User: The target is a Barstar family protein from Streptosporangiaceae.

Target sequence: MLSRFVRAPRTVGVAAAIAEVKERGATPHLLDGAEMVTSAAAFEAIARALDFPEGFGHCLDSLYDHLTDLSWLSPGEHVLIWSKPSVLRKSDATSYDGLGSALSDAATDGTKGEATLTVIMLDN

Starting nanobody, numbered sequentially along the chain: EVQLVESGGRLVRTGGSLRLSCAASGFTPGIRVMGWFRQAPGKEREVVAAIGRFGDDTWHADSVKGRFTISRDNAKNTVYLQMNSLKPEDTAVYYCAASTSRTLSEKEADYWGQGTQVTVSS

Here is the predicted structure of the unmutated complex.
């Protein structure tokens, strides 16, 4: 089983990550970690980054369900680029751990449709 | 491969308490819900309680609401059923089950444990 959850080297910034994603024909989605200081802020940021439909439950079970669905997104690879993940790690370590687990599980388990998820965690 | 192993079933008196454990081992791709069924002699299995993959959503059958509580420890990949105020009617083999569907029913369950006996005496 191969994971589509990748940790980028410290030297890779947001612009470089976005450019690489576009070059391979995938769709980048910026998850701005600077906004993610609480669990609520983290769920809101992810929902915006991936255009979640109405009815997202703002919990890890609902997040996993959405991340393994993605039926509202265009076909092809969608790359969630998590910038500044240390913000959540420092402010709410429990939420950081839970979010990381849900993202990793969803990326590994995949979707049944034509949209797929890759997660890139920056070290910025 | 997913394996579910129940433990904790035993003989207890009416009004007593018992906690069942279900340890999941192996890779668990796409499992959305886990939970407990029970089967009394001569009866069909019935769902007792269910919990979401990350522990946020829980459900309990009306016959056990207020007495049984499902929970999970994600670090140990283990689901628990805390059973309080036990009655003779709770006597059954309890089975852990897991599903890749959003619901846990006899037809939807993809993985089953071997069962653990709970006997409630007068």
């Amino acid at each position: 089983m191969l994971s589509r959850f990748v940790r980028a080297p410290r030297t890779v910034g947001v612009a470089a990550a976005i450019a690489e994603v576009k070059e391979r024909g995938a769709t980048p989605h910026l998850l701005d970690g600077a906004e993610m200081v609480t669990s609520a802020a983290a769920f809101e940021a992810i929902a915006r980054a991936l255009d979640f439909p109405e009815g997202f439950g703002h919990c890890l079970d609902s997040l996993y369900d959405h991340l393994t669905d993605l039926s509202w997104l265009s076909p092809g690879e969608h790359v969630l680029i998590w910038s500044k993940p240390s913000v959540l790690r420092k402010s709410d370590a429990t939420s950081y751990d839970g979010l990381g687990s849900a993202l990793s599980d969803a990326a590994t388990d995949g979707t049944k449709g034509e949209a797929t998820l890759t997660v890139i965690m920056l070290d910025n | 491969e997913v394996q579910l192993v129940e433990s904790g079933g035993r003989l207890v008196r009416t009004g007593g308490s018992l906690r069942l454990s279900c340890a999941a081992s192996g890779f668990t791709p796409g499992i959305r819900v886990m939970g407990w069924f029970r089967q009394a002699p001569g009866k069909e299995r019935e769902v007792v309680a269910a919990i979401g993959r990350f522990g946020d959503d829980t459900w309990h059958a009306d016959s056990v609401k207020g007495r049984f509580t499902i929970s999970r420890d994600n670090a140990k990949n283990t689901v628990y059923l805390q059973m309080n105020s036990l009655k003779p009617e709770d006597t059954a083999v309890y089975y852990c089950a897991a599903s890749t569907s959003r619901t846990l029913s006899e037809k939807e369950a993809d993985y089953w444990g071997q069962g653990t006996q709970v006997t409630v005496s007068s």

All structures and binding effects discussed here come from computation, not from measurement.

The first trial is F27->P in the binder's CDR1, where F27 rests against target T108. What happens?

Advisor: The variant is predicted to bind more tightly and becomes the parent. P27 has no lasting contact with the target, so the contacts do not explain the gain. Proline restricts the backbone and may help hold the loop in a useful shape.

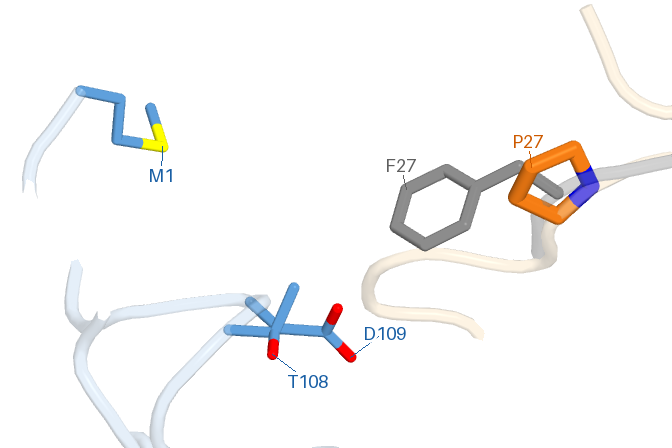
Binder F27->P near target M1, T108 and D109, with the old side chain gray, the new one orange and target residues blue. Throughout, dashed lines are the polar contacts of just the one model drawn; the discussion ignores those that don't recur across predictions.

User: In CDR2, binder D57 makes a backbone hydrogen bond to target D61, with their negative charges close together. What does D57->Y do?

Advisor: Predicted binding tightens, and Y57 is carried forward. The tyrosine keeps the backbone bond and lies against target C59 and D61. The added contact probably helps, and relief of charge repulsion may contribute.

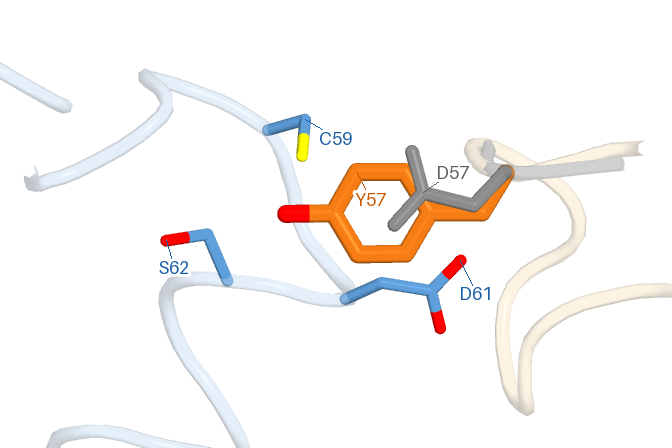
Binder D57->Y beside target C59, D61 and S62.

User: What about Y57->T, replacing that ring against target C59 and D61 with a small polar side chain?

Advisor: It is predicted to bind about as tightly as the parent, which keeps Y57. Threonine retains the backbone bond and trades the ring's packing for another hydrogen bond to target D61, apparently an even exchange.

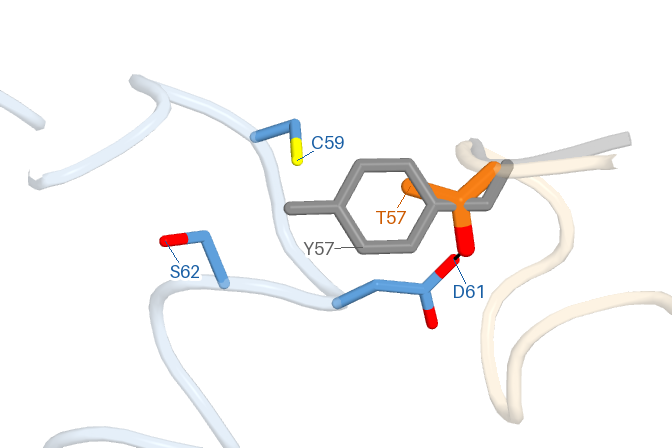
Binder Y57->T beside target C59, D61 and S62.

User: Binder D56 touches target C59 and D61 and hydrogen bonds to the backbone of L60 and D61. Its own backbone also bonds to D61, whose like charge is nearby. How does D56->E fare?

Advisor: This variant is predicted to bind much more weakly. E56 touches target C59 and L60 and keeps its own backbone bond to D61, but its side chain now bonds only to the L60 backbone. Binder G55 and Y57 lose their backbone bonds to D61, and Y57 loses its packing there. The longer side chain seems to push the loop out of register.

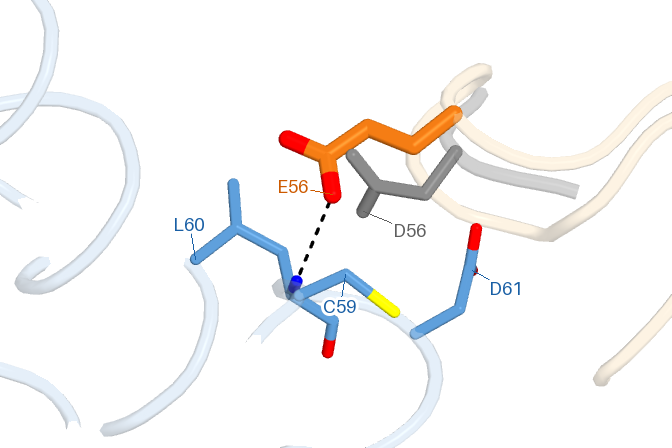
Binder D56->E with target C59, L60 and D61.

User: In CDR2, R53 forms salt bridges with target D105 and D109, leans on Y64 and bonds to D61 through its backbone. What comes of R53->Q?

Advisor: Binding is predicted to be far weaker, and the nanobody can no longer be placed reliably on the target. Glutamine is shorter and neutral, so losing the salt bridges to this acidic helical surface is a likely cause.

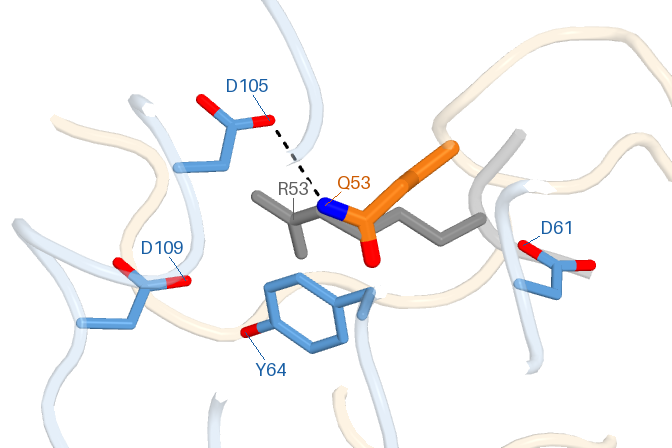
Binder R53->Q with target D61, Y64, D105 and D109.

User: Binder G55 contacts target D61 through a backbone hydrogen bond. What is the effect of G55->D?

Advisor: The mutant is predicted to bind much more weakly, with no trustworthy bound arrangement to inspect. Aspartate brings another negative charge toward target D61, and it may also strain a turn that suits glycine.

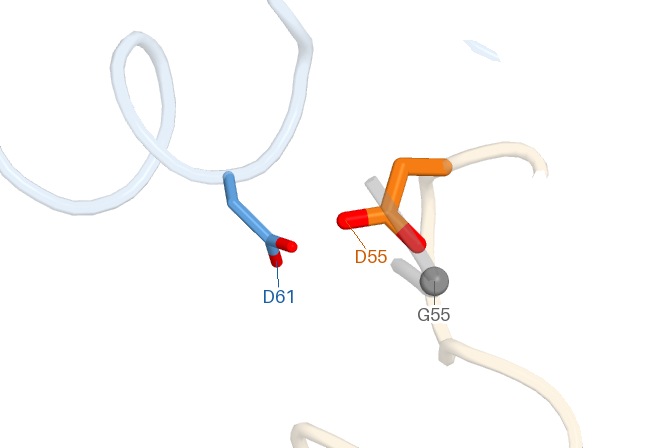
Binder G55->D next to target D61.

User: And G55->S, putting a small neutral side chain at that same backbone contact with target D61?

Advisor: It is predicted to bind more weakly than the parent, though the drop is smaller than with aspartate. The backbone bond survives, so the contacts offer no explanation. Together, these trials suggest that the turn needs glycine's flexibility or small size.

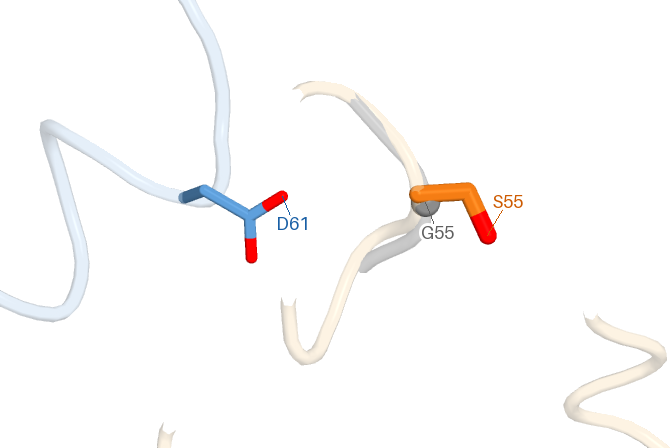
Binder G55->S next to target D61.

User: R53->I puts a branched hydrophobic residue where the binder's arginine meets target Y64, D61, D105 and D109. How does that go?

Advisor: Much weaker binding is predicted, and no dependable complex emerges. Isoleucine could in principle pack against a tyrosine, but it cannot pair with acids. Since glutamine also fails here, arginine's charge and reach are probably what matter.

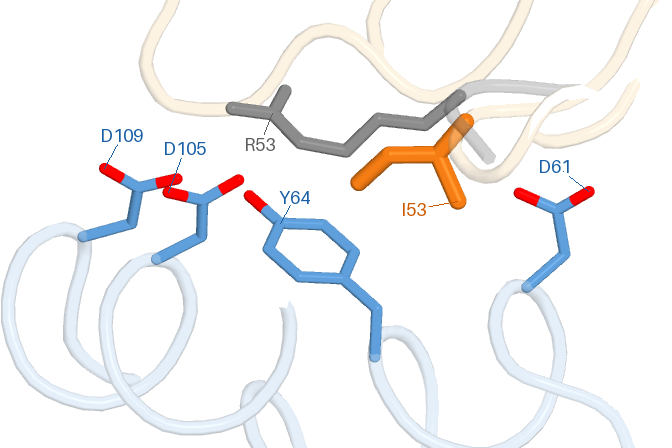
Binder R53->I, overlaid on the parent's pose, with target D61, Y64, D105 and D109.

User: In CDR1, P29 only grazes target D109. What happens with P29->L?

Advisor: The variant is predicted to bind more weakly. Leucine reaches target D105, T108 and D109, but binder G30 loses its backbone bond to D109 and binder R53 loses its salt bridge to the same residue. The new nonpolar contact appears to displace more valuable polar ones.

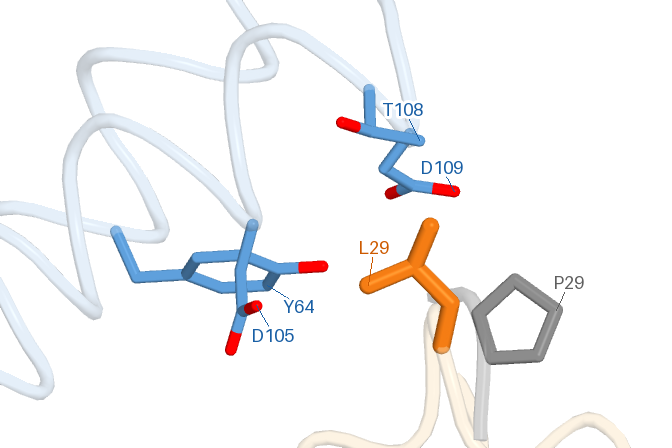
Binder P29->L near target Y64, D105, T108 and D109.

User: In the parent, the backbone of G30 hydrogen bonds to target Y64 and D109. What does G30->S give?

Advisor: It is predicted to bind far more weakly, and its position on the target becomes uncertain. This close backbone approach may leave no room for a side chain, or may need a conformation that glycine adopts most easily.

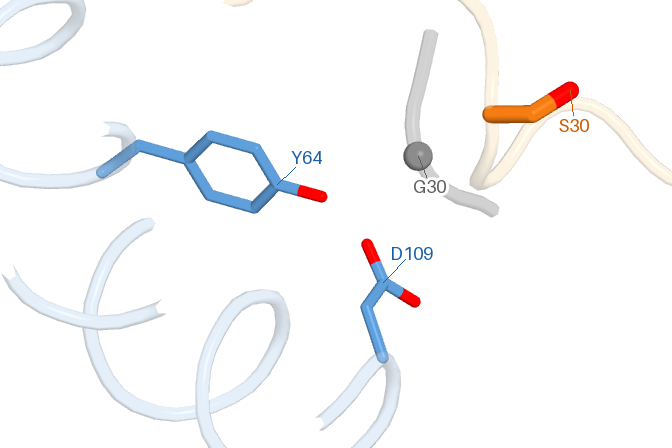
Binder G30->S with target Y64 and D109.

User: Also in CDR1, R32 lies against target Y64, forms a salt bridge with D65 and hydrogen bonds to T68. How about R32->K?

Advisor: This mutant is predicted to bind more tightly and becomes the parent, now carrying P27, K32 and Y57. Lysine keeps the contact with target Y64 and the D65 salt bridge, gives up the T68 bond and adds packing against D65. Its slimmer charged end may fit this helix better.

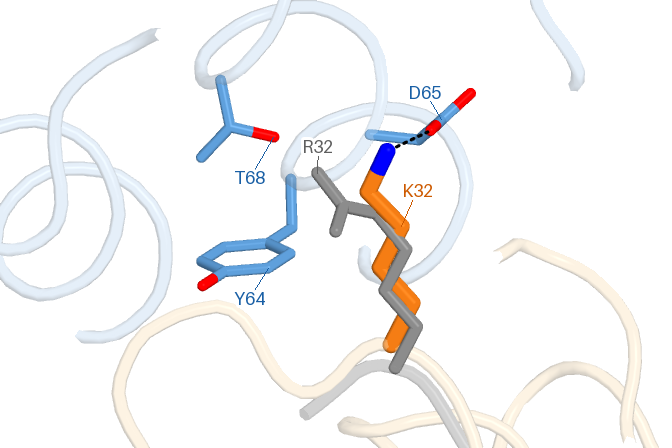
Binder R32->K with target Y64, D65 and T68.

User: What about D56->P, where the binder's aspartate touches target C59 and bonds to the backbone of L60 and D61?

Advisor: The prediction is much weaker binding, without a reliable docked structure. Proline has neither a carboxylate nor a backbone NH, so it probably dismantles the local hydrogen bonding, and its ring may distort the turn.

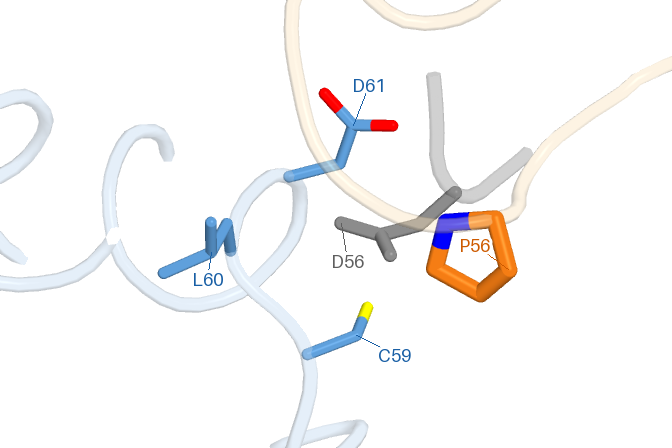
Binder D56->P, overlaid on the parent's pose, with target C59, L60 and D61.

User: Y57->N swaps the binder's ring against target C59 and D61 for a neutral amide. What follows?

Advisor: It is predicted to bind more weakly. N57 retains only the backbone bond to target D61. Being uncharged therefore seems insufficient here: tyrosine adds packing and threonine adds a hydrogen bond, while asparagine supplies neither.

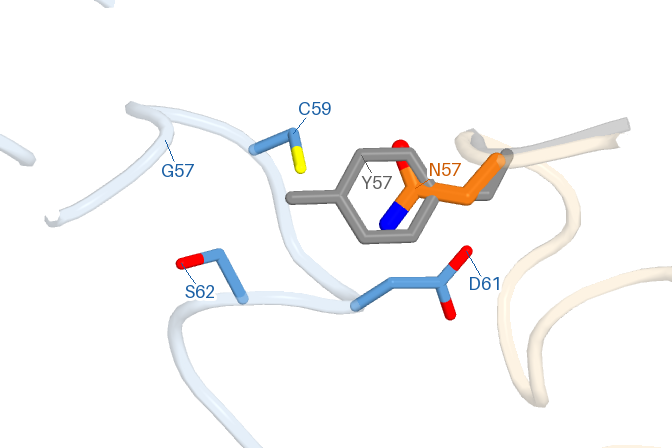
Binder Y57->N among target G57, C59, D61 and S62.

User: Y57->D replaces that same ring at target C59 and D61 with the starting residue, now alongside binder K32. What is the result?

Advisor: Predicted binding weakens, so Y57 stays. Aspartate holds the backbone bond but loses the packing and again sets a negative charge near target D61. The preference for tyrosine over aspartate thus holds with either arginine or lysine at binder position 32.

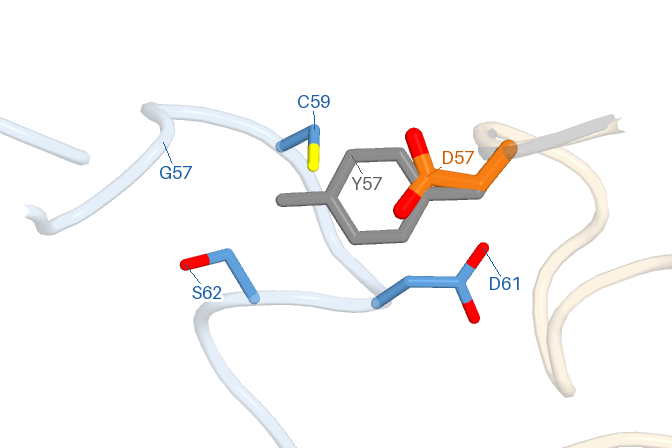
Binder Y57->D among target G57, C59, D61 and S62.

User: D56->G removes a binder side chain that bonds to the backbone of target L60 and D61 but sits near D61's charge. How does that balance out?

Advisor: The variant is predicted to bind more weakly, though less severely than with glutamate or proline. G56 keeps just its backbone bond to target D61, and binder Y57 loses its own. Aspartate's well-placed hydrogen bonds appear to outweigh any repulsion.

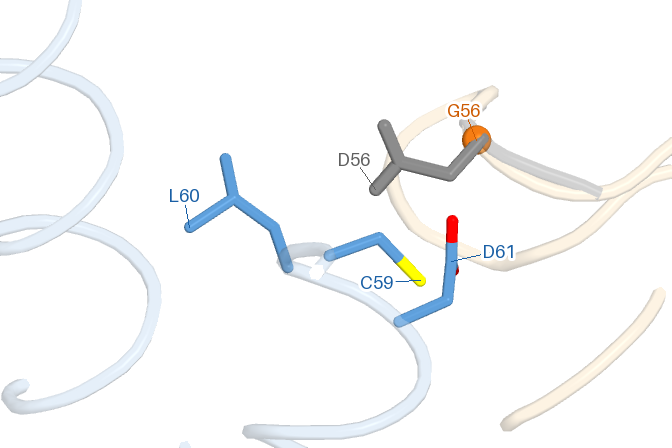
Binder D56->G with target C59, L60 and D61.

User: In the current parent, P29 lightly brushes target Y64 and D109. What does P29->N do?

Advisor: Weaker binding is predicted. Asparagine touches target D109 and hydrogen bonds to it, so the contacts do not account for the loss. Since leucine also adds contact and fares worse, proline may be valuable for shaping CDR1.

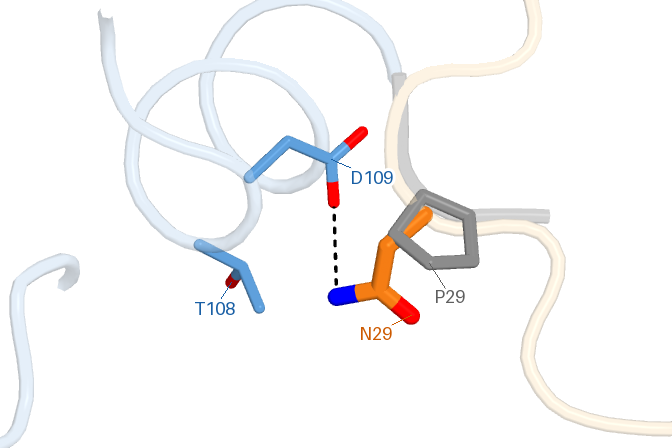
Binder P29->N near target T108 and D109.

User: In CDR2, F54 nestles among target L60, D61, Y64, S101 and A102, with a backbone bond to D61. What happens with F54->R?

Advisor: It is predicted to bind much more weakly, and no convincing placement on the target is found. The phenyl ring fills a partly hydrophobic pocket between helices, where a flexible, charged arginine would probably fit poorly and be costly to bury.

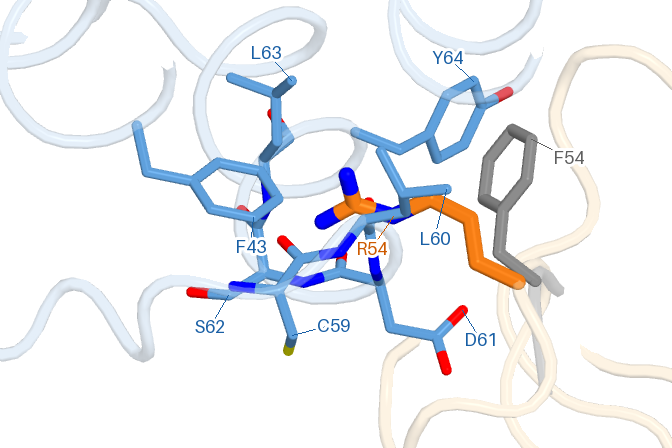
Binder F54->R, overlaid on the parent's pose, with target residues including F43, L60, D61 and Y64.

User: Binder K32 lies against target Y64 and D65 and pairs with D65's charge. How does K32->L fare?

Advisor: The mutant is predicted to bind more weakly. Leucine still touches both residues but cannot form the salt bridge, and binder G30 loses its bond to target D109. Binder P29 gains contact with target D109 and binder R53 gains a hydrogen bond to target Y64, apparently too little to compensate.

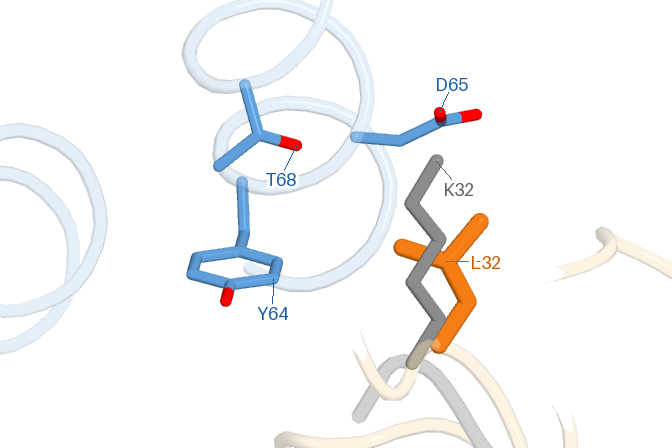
Binder K32->L with target Y64, D65 and T68.

User: Which design is best overall?

Advisor: The design with F27->P + R32->K + D57->Y, which is predicted to bind much more tightly than the starting nanobody.

Final sequence: EVQLVESGGRLVRTGGSLRLSCAASGPTPGIKVMGWFRQAPGKEREVVAAIGRFGDYTWHADSVKGRFTISRDNAKNTVYLQMNSLKPEDTAVYYCAASTSRTLSEKEADYWGQGTQVTVSS

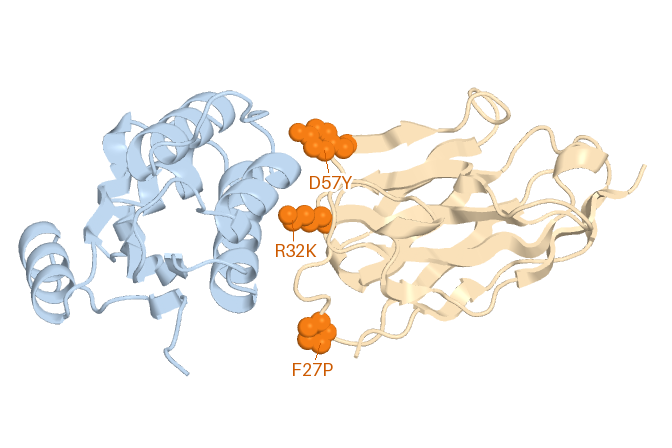
The final complex, with the target pale blue, the binder pale orange and side chains that differ from the start as orange spheres.

User: What does this target want from a binder?

Advisor: The predictions favor a CDR2 whose backbone, from positions 53 to 57, hydrogen bonds around target D61. Within that loop they favor aromatic F54 between the helices, glycine at 55 and the short carboxylate of D56 against the target's backbone. Binder position 57 does best with a neutral side chain that adds its own contact, as tyrosine and threonine do.

They also favor positive charges facing the target's acids: binder R53 at D105 and D109, and binder K32 at D65, where lysine beats both arginine and leucine. R102 in CDR3 also pairs with target D65, though no trial tests it. In CDR1, they prefer glycine at 30 and prolines at 27 and 29, probably for loop shape.

The changes they disfavor are adding side chains at binder G30 or G55, replacing D56, removing the charge at 32 or 53, putting a charge at 54 or an acid at 57, and trading P29 for extra contact with the target.